Biochemist: The target is a Tfx family DNA-binding protein from a Euryarchaeota archaeon, possibly just one domain of it: MKKDTLLTKKQVEVLRLRAQGYSQTEIAKKFGTSRANISAMEKTALKNIQKAKKTLEVVKIIEAPIRLTIKPNTDLNDAVKMIYEKADAEGIWMPHSFPSLANIIQSAAGDKIKGRRVLRELEVAVTKEGTVIVS

The starting design is a 75-residue minibinder: SRRRVGFRVMVLYYWLFDKVMTKWKEEKAKGKTGMTEEEAKQLFVKLMVELLREKYKDSPEELKIALEEFERMLQ

Backbone model:
């Protein structure tokens, strides 16, 4: 079967062996290569996996019925309320408690939020299932 | 429905409680109020009831549900 993913056959095998508990040194021995080469292959594979996950997030954002922008200087709890109100208006059930959603936003926003204050603009999408995507 | 009303009450509870208590803490730090923390919480309860009565003024059934949900959250 032709590969139809972002990973090469060797990258997949490296990841499979790692999942089985093999060290990079052991895999290098099996492949007849250096540990450094296996380490680089694994790092590239994991980076491509992360890119693929972000690509799927973009598609979910494009398809999301709710998209809103949270301006700088917005209080976190005001942002959470805005998201809930938008979802309620669209008839979308949010499967999060208020504190849980606040935590999701804070964690996903990273350095765009400090404490409870949004420092840089946040883009928020809510899927039909109530999943929140922050970018 | 009762589930949707309950969720709206939960959202308003957290949001309004934070607004009231944050404002009270600011005023107390500035020496502008002698209100105790317990009195600030009682103000929150009063404001929440007023908010729910206005929000559901045209639906006695939803108002009843909202007030019951709020009281349950107060415990």
């Amino acid at each position: 079967m032709k590969k139809d993913t972002l990973l090469t056959k060797k990258q997949v095998e490296v990841l499979r062996l790692r999942a089985q508990g093999y060290s990079q040194t052991e895999i290098a021995k099996k492949f007849g290569t250096s540990r450094a080469n296996i380490s680089a292959m694994e790092k590239t594979a994991l980076k491509n996996i992360q890119k693929a996950k972000k690509t799927l997030e973009v598609v979910k954002i494009i398809e999301a019925p709710i998209r809103l922008t949270i301006k700088p200087n917005t209080d976190l709890n005001d942002a959470v309320k805005m998201i809930y109100e938008k979802a309620d208006a669209e008839g979308i059930w949010m499967p999060h408690s208020f504190p849980s959603l606040a935590n999701i936003i804070q964690s996903a926003a990273g350095d765009k939020i400090k404490g409870r204050r949004v420092l840089r603009e946040l883009e928020v999408a809510v899927t039909k299932e109530g999943t929140v995507i922050v970018s | 429905s009762r589930r949707r009303v309950g969720f709206r009450v939960m959202v308003l509870y957290y949001w309004l409680f934070d607004k009231v208590m944050t404002k009270w803490k600011e005023e107390k730090a500035k020496g502008k109020t002698g209100m105790t923390e317990e009195e600030a919480k009682q103000l929150f309860v009063k404001l929440m009831v007023e908010l729910l009565r206005e929000k559901y003024k045209d639906s006695p059934e939803e108002l009843k549900i909202a007030l019951e949900e709020f009281e349950r959250m107060l415990q």

Where does it sit?

Structural biologist: Its first helix lies across a mixed target surface: aromatic Tyr84, Trp93 and Phe98, alongside charged Asp78, Lys81, Asp88 and Arg116. All structures and outcomes here are computed rather than measured. Each design is compared with the parent, the best one so far.

Biochemist: Tighter or looser binding after p.Trp15His in the binder?

Structural biologist: Looser, by prediction. Trp15 hydrogen-bonds to target Asp78 and rests against Lys81 and Phe98. With histidine the binder cannot be placed reliably; perhaps the smaller ring cannot do both jobs.

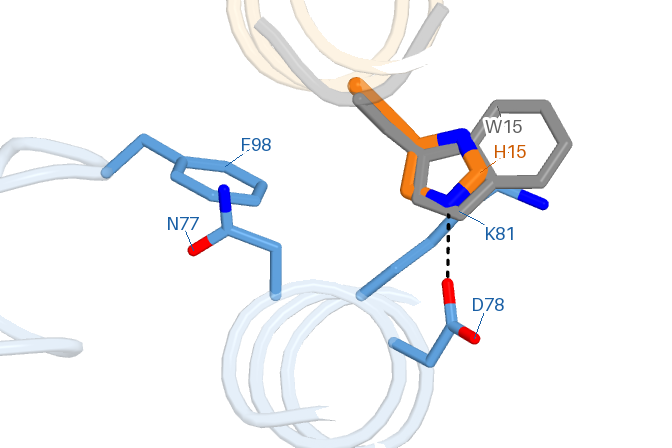
Binder p.Trp15His near target Asp78, Lys81 and Phe98, with the old side chain gray, the new one orange and target residues blue. These views use one predicted model apiece and draw its polar contacts as dashes; only those that persist from model to model count as bonds in the text.

Biochemist: If p.Val11Trp + p.Thr22Val went in, would the complex be more or less stable?

Structural biologist: More stable in the model, and this becomes the parent. Position 11 keeps target Tyr84 and Phe98 while trading Lys81 for Asp88, and binder Met10 gains target Tyr84. Position 22 makes no lasting contact either way, so the broad indole is the likelier contributor, though this design doesn't isolate it.

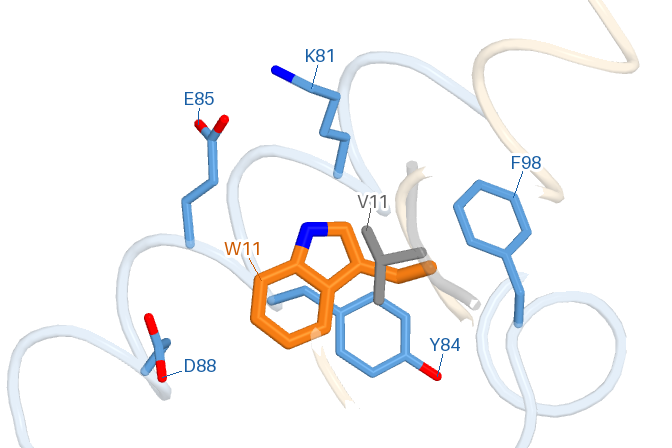
Binder p.Val11Trp near target Tyr84, Asp88 and Phe98.

Biochemist: I'm deciding whether to order p.Leu51Lys. Does it bind better or worse than the parent?

Structural biologist: Worse; predicted binding drops. Neither residue at this second-helix position holds onto the target, so the effect is presumably indirect. Binder Met10 loses target Tyr84, binder Asp18 loses its hydrogen bond to target Asn77, and binder Trp11 shifts from target Asp88 to Lys81 and Glu85.

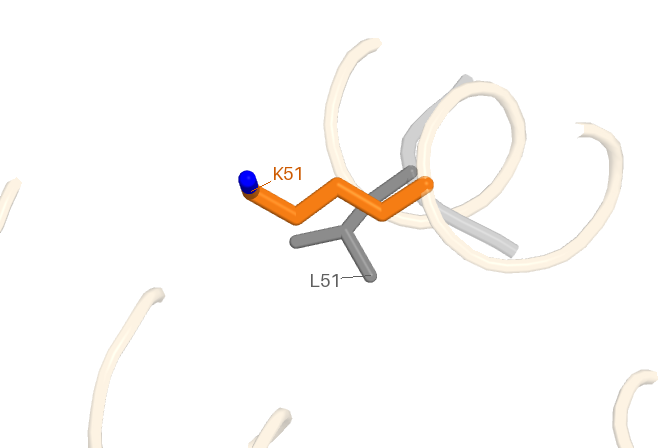
Binder p.Leu51Lys, with no target residue nearby.

Biochemist: Does p.Arg4Ser + p.Trp15Tyr help or hurt?

Structural biologist: It hurts predicted binding badly. In the parent, Arg4 touches target Gly91, and Trp15 bridges target Asp78, Lys81 and Phe98. No dependable arrangement emerges for this design. Tyrosine may be a poor stand-in for the indole, but either substitution could be responsible.

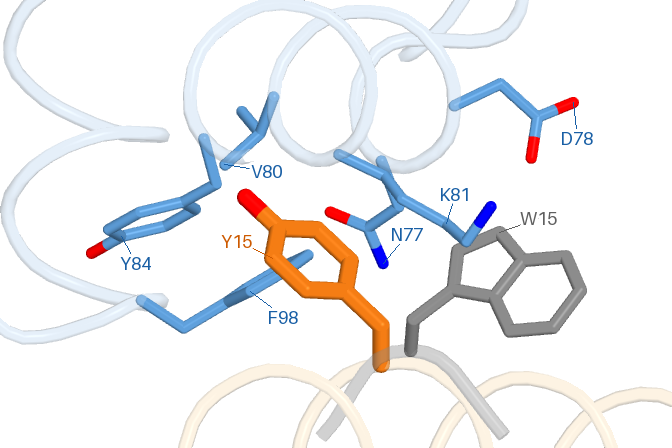
Binder p.Trp15Tyr, overlaid on the parent's pose, near target Asp78, Lys81 and Phe98.

Biochemist: Hypothetically, would p.Phe7Val + p.Lys19Arg make binding worse or better?

Structural biologist: Worse, as modelled. Phe7 contacts target Tyr84, Trp93 and Met94, whereas the shorter valine misses Met94. Arg19 preserves the lysine's salt bridge to target Asp78, which points tentatively to position 7.

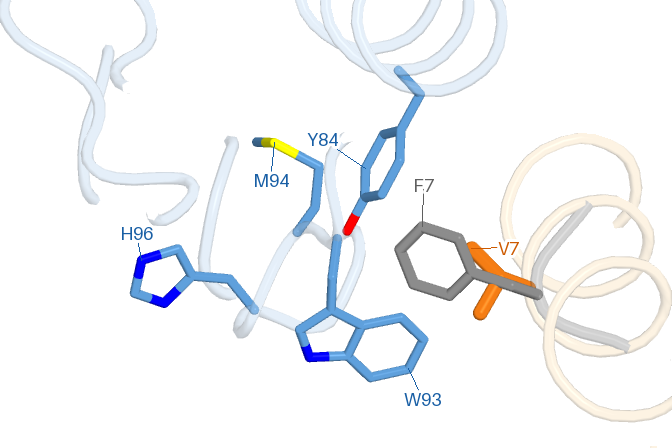
Binder p.Phe7Val near target Tyr84, Trp93 and Met94.

Biochemist: Good or bad for binding: p.Phe7Thr?

Structural biologist: Bad, the prediction says. Of the ring's target partners, threonine keeps only Trp93, and binder Trp11 also loses target Asp88. A short, branched side chain seems unable to span this patch.

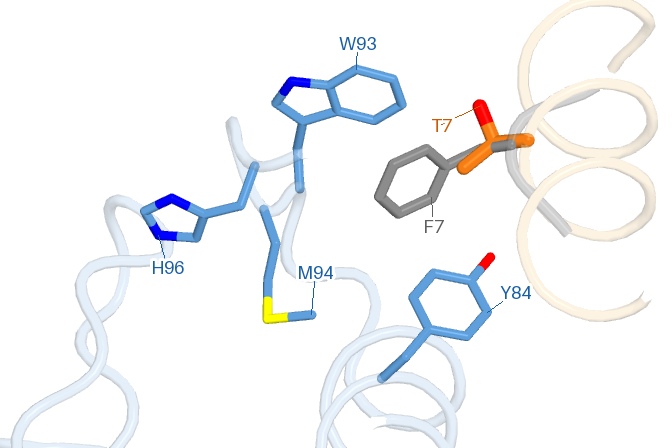
Binder p.Phe7Thr near target Tyr84, Trp93 and Met94.

Biochemist: Is binding tighter or looser after p.Arg3Ile + p.Trp15Asp?

Structural biologist: Much looser, by prediction, with no trustworthy placement. The parent's Arg3 lies against target Trp93. Aspartate at 15 would remove the indole's packing and put a negative charge near target Asp78, its former hydrogen-bond partner. Both substitutions may cost something.

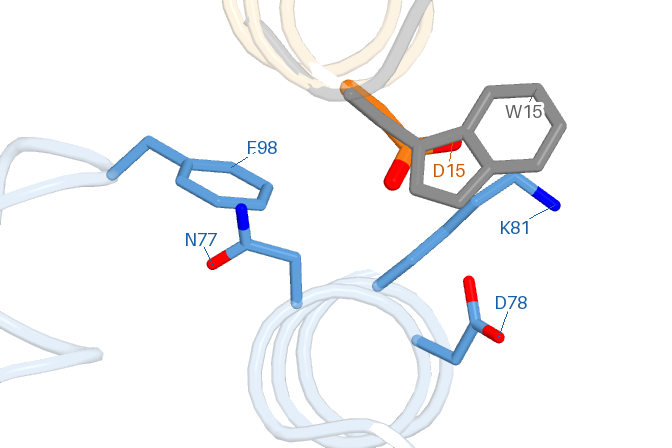
Binder p.Trp15Asp, overlaid on the parent's pose, near target Asp78, Lys81 and Phe98.

Biochemist: Would p.Arg4Gln + p.Asp18Pro leave the complex more or less stable?

Structural biologist: Far less stable, as computed, and its geometry is uncertain. The parent's Arg4 meets target Gly91, while its Asp18 hydrogen-bonds to target Asn77 and pairs with Arg116. Proline offers neither polar interaction and may distort the helix, though its share of the loss is unknown.

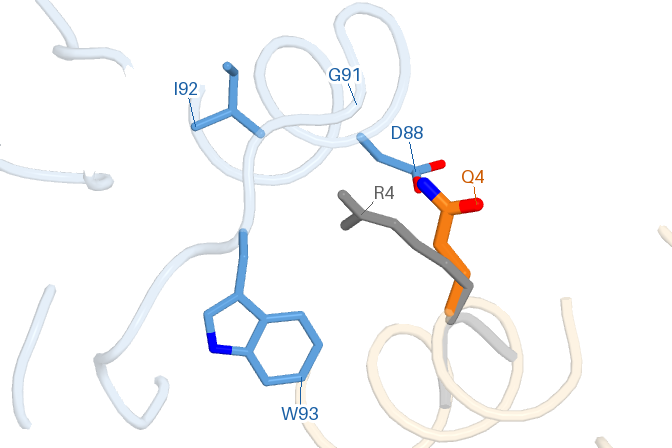
Binder p.Arg4Gln, overlaid on the parent's pose, near target Asp88, Gly91 and Trp93.

Biochemist: Suppose I order p.Asp18Tyr. Better or worse than the parent?

Structural biologist: Far worse; expected binding drops sharply, and no convincing complex emerges. Although binder Asp18 sits near the like-charged target Asp75, its links to target Asn77 and Arg116 apparently outweigh that. A bulky neutral ring cannot replace the salt bridge.

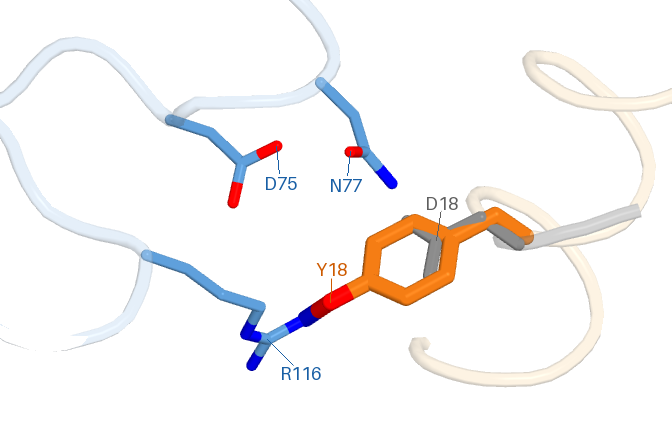
Binder p.Asp18Tyr near target Asp75, Asn77 and Arg116.

Biochemist: Does p.Trp11Ile help or hurt?

Structural biologist: It hurts in the model. Isoleucine retains target Tyr84 and Phe98 but not Asp88, and binder Met10 loses target Tyr84. In this parent, breadth seems to matter beyond hydrophobicity.

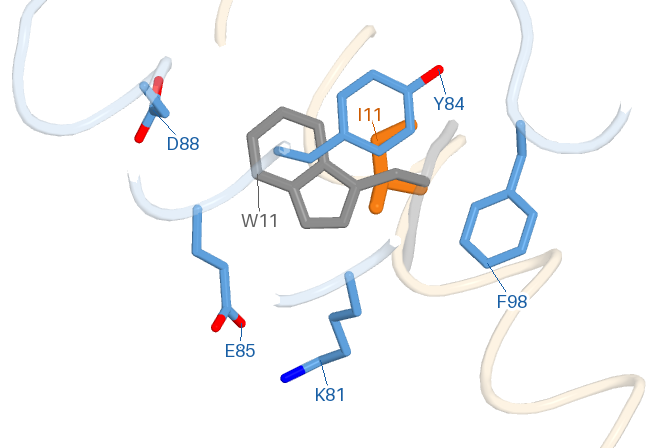
Binder p.Trp11Ile near target Tyr84, Asp88 and Phe98.

Biochemist: Would p.Val5Thr + p.Trp11Val make it a worse binder or a better one?

Structural biologist: Worse, by prediction. Position 5 has no stable target contact before or after. Val11 touches target Lys81 instead of Asp88, and binder Phe7, Met10 and Asp18 lose target Met94, Tyr84 and Asn77, respectively. Tryptophan may help seat its neighbours, though Thr5 could also matter.

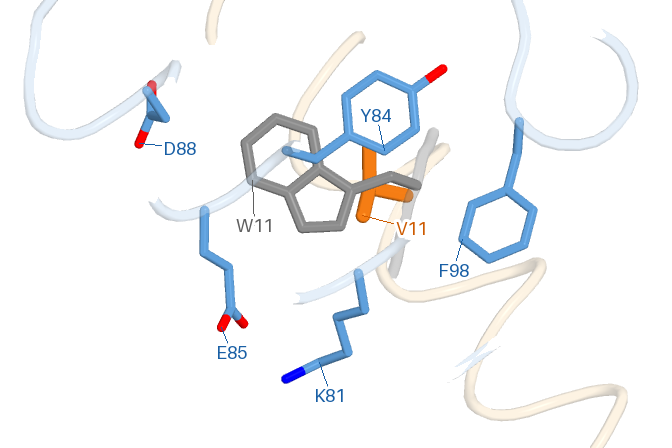
Binder p.Trp11Val near target Lys81, Tyr84, Asp88 and Phe98.

Biochemist: Is p.Tyr14Phe good or bad for binding?

Structural biologist: Neither, as computed, so Tyr14 stays. Both rings lie against target Phe98 and Pro99, suggesting the hydroxyl adds little. Binder Trp11 exchanges target Asp88 for Lys81 and Glu85 without evident cost.

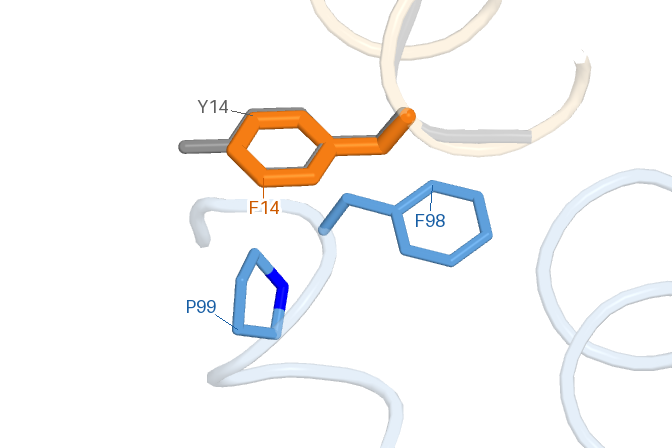
Binder p.Tyr14Phe near target Phe98 and Pro99.

Biochemist: Tighter or looser with p.Phe7Gln?

Structural biologist: Tighter in the prediction, making this the new parent. Glutamine keeps target Tyr84, Trp93 and Met94 and adds a hydrogen bond to the Met94 backbone. Binder Trp11 also gains target Glu85. Glutamine appears long enough to pack while its amide satisfies a loop backbone group, which phenylalanine cannot do.

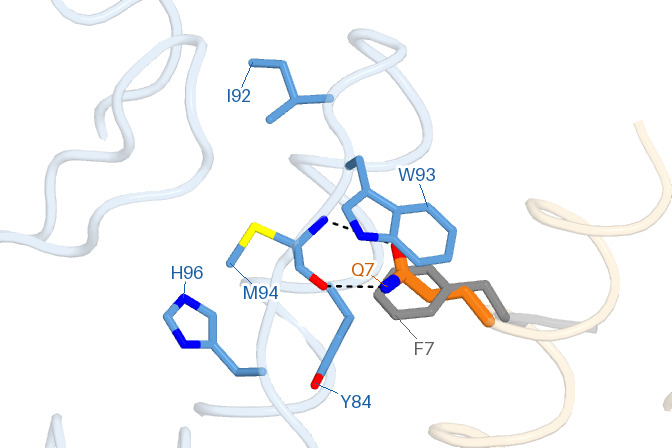
Binder p.Phe7Gln near target Tyr84, Trp93 and Met94.

Biochemist: If p.Phe44His went in, would the complex be more or less stable?

Structural biologist: About equally stable, as modelled, so the parent stands. This second-helix position has no persistent target contact with either ring.

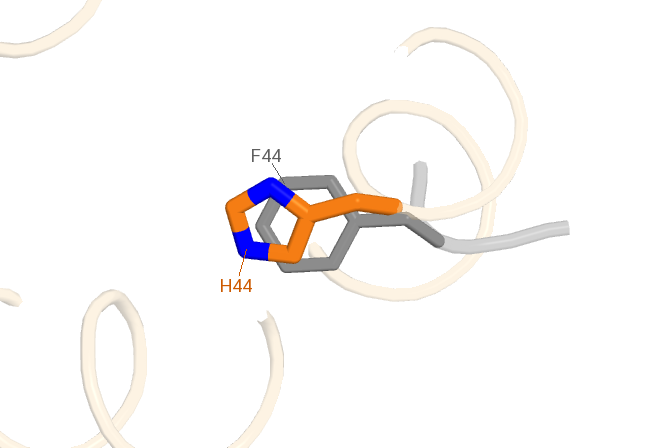
Binder p.Phe44His, with no target residue nearby.

Biochemist: If I order p.Gln7Phe + p.Lys19Gln, should I expect better or worse binding?

Structural biologist: Expect far worse, with no reliable docking. The substitutions remove the side chains that bond to the target's Met94 backbone and form a salt bridge with its Asp78. Since the previous parent docks with Phe7 and differs only at 19, losing that positive charge probably matters.

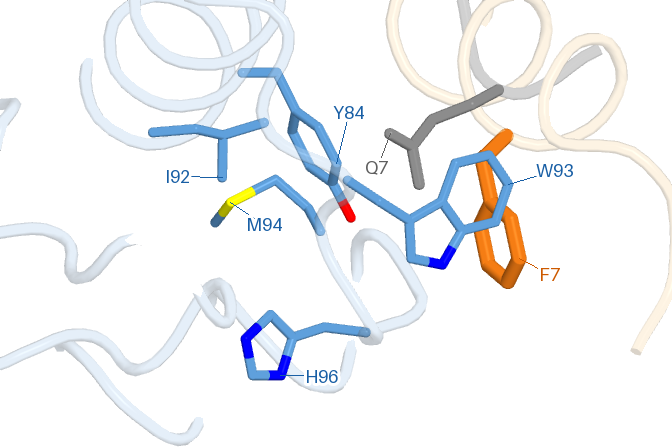
Binder p.Gln7Phe, overlaid on the parent's pose, near target Tyr84, Trp93 and Met94.

Biochemist: Does p.Trp11Val + p.Val45Ala help or hurt?

Structural biologist: Neither, by prediction, and the parent is kept. Val11 retains target Tyr84 and Phe98, swapping Glu85 and Asp88 for Lys81; position 45 makes no steady contact either way. This time the neighbouring contacts survive. Perhaps binder Gln7 makes the large ring less necessary, although Ala45 could be compensating.

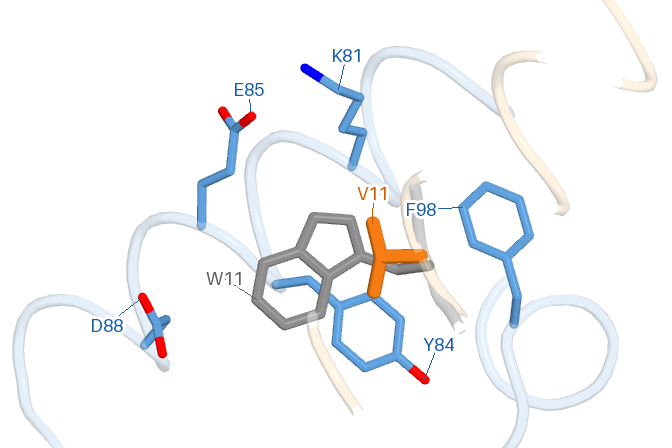
Binder p.Trp11Val near target Lys81, Tyr84, Glu85 and Phe98.

Biochemist: Hypothetically, would p.Arg2Glu make binding worse or better?

Structural biologist: Neither better nor worse in the model, so Arg2 stays. Neither side chain consistently engages the target, which probably explains why reversing the charge is tolerated.

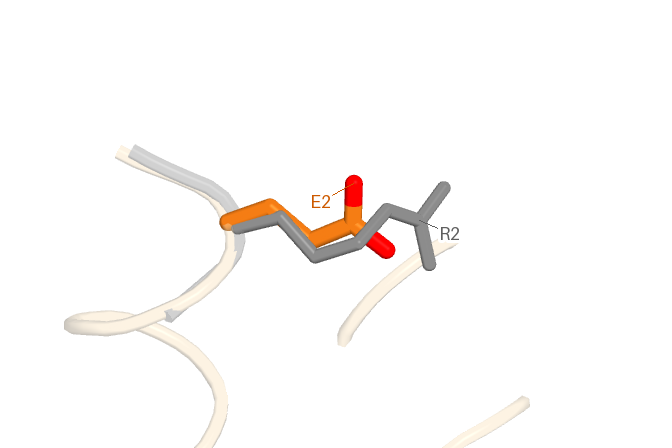
Binder p.Arg2Glu, with no target residue nearby.

Biochemist: Good or bad for binding: p.Gln7Ile?

Structural biologist: Very bad, as predicted. Isoleucine keeps only target Tyr84, losing Trp93, Met94 and the backbone hydrogen bond. Binder Arg3 and Arg4 also let go of target Trp93 and Gly91, although binder Trp11 gains target Ser97. Like valine and threonine, isoleucine branches near the backbone and seems poorly shaped for reaching this loop.

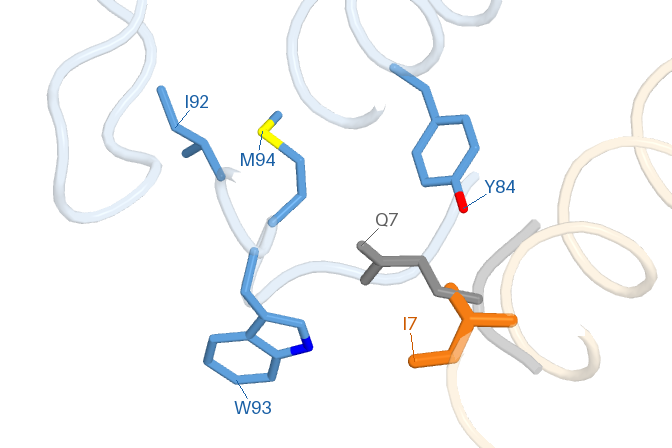
Binder p.Gln7Ile near target Tyr84, Trp93 and Met94.

Biochemist: Which design comes out best overall?

Structural biologist: The one carrying p.Phe7Gln + p.Val11Trp + p.Thr22Val. Its predicted binding is far better than the start's, with moderate confidence in the interface: SRRRVGQRVMWLYYWLFDKVMVKWKEEKAKGKTGMTEEEAKQLFVKLMVELLREKYKDSPEELKIALEEFERMLQ

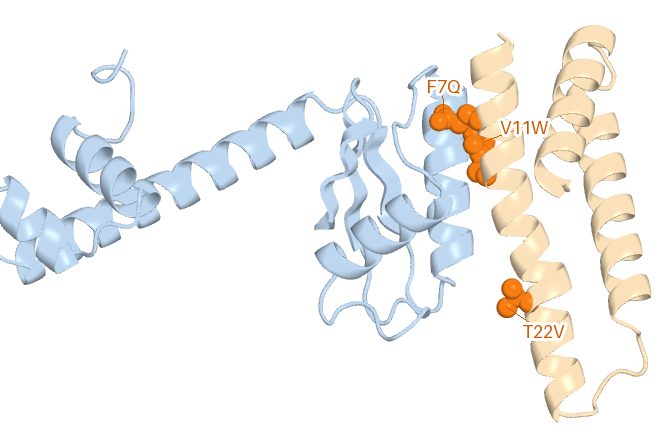
The final complex, with the target pale blue, the binder pale orange and side chains that differ from the start as orange spheres.

Biochemist: So what does this target want from a binder?

Structural biologist: The predictions favor a helix with an aromatic middle and polar anchors on either side. At one end, Gln7 bonds to the target's Met94 backbone, while Arg3, Arg4 and Arg8 meet target Trp93, Gly91 and Asp88, although those arginines are never varied alone. In the middle, binder Met10, Trp11, Trp15 and either tyrosine or phenylalanine at 14 surround target Phe98. Tryptophan's advantage at 11 is clearer with Phe7 than with Gln7. At the other end, Asp18 pairs with target Arg116, and a positive residue at 19 with target Asp78.

They disfavor beta-branched residues at 7, smaller replacements for Trp15, and removing the charges at 18 or 19. Positions outside the interface are often tolerant, but p.Leu51Lys shows that even these can weaken predicted binding.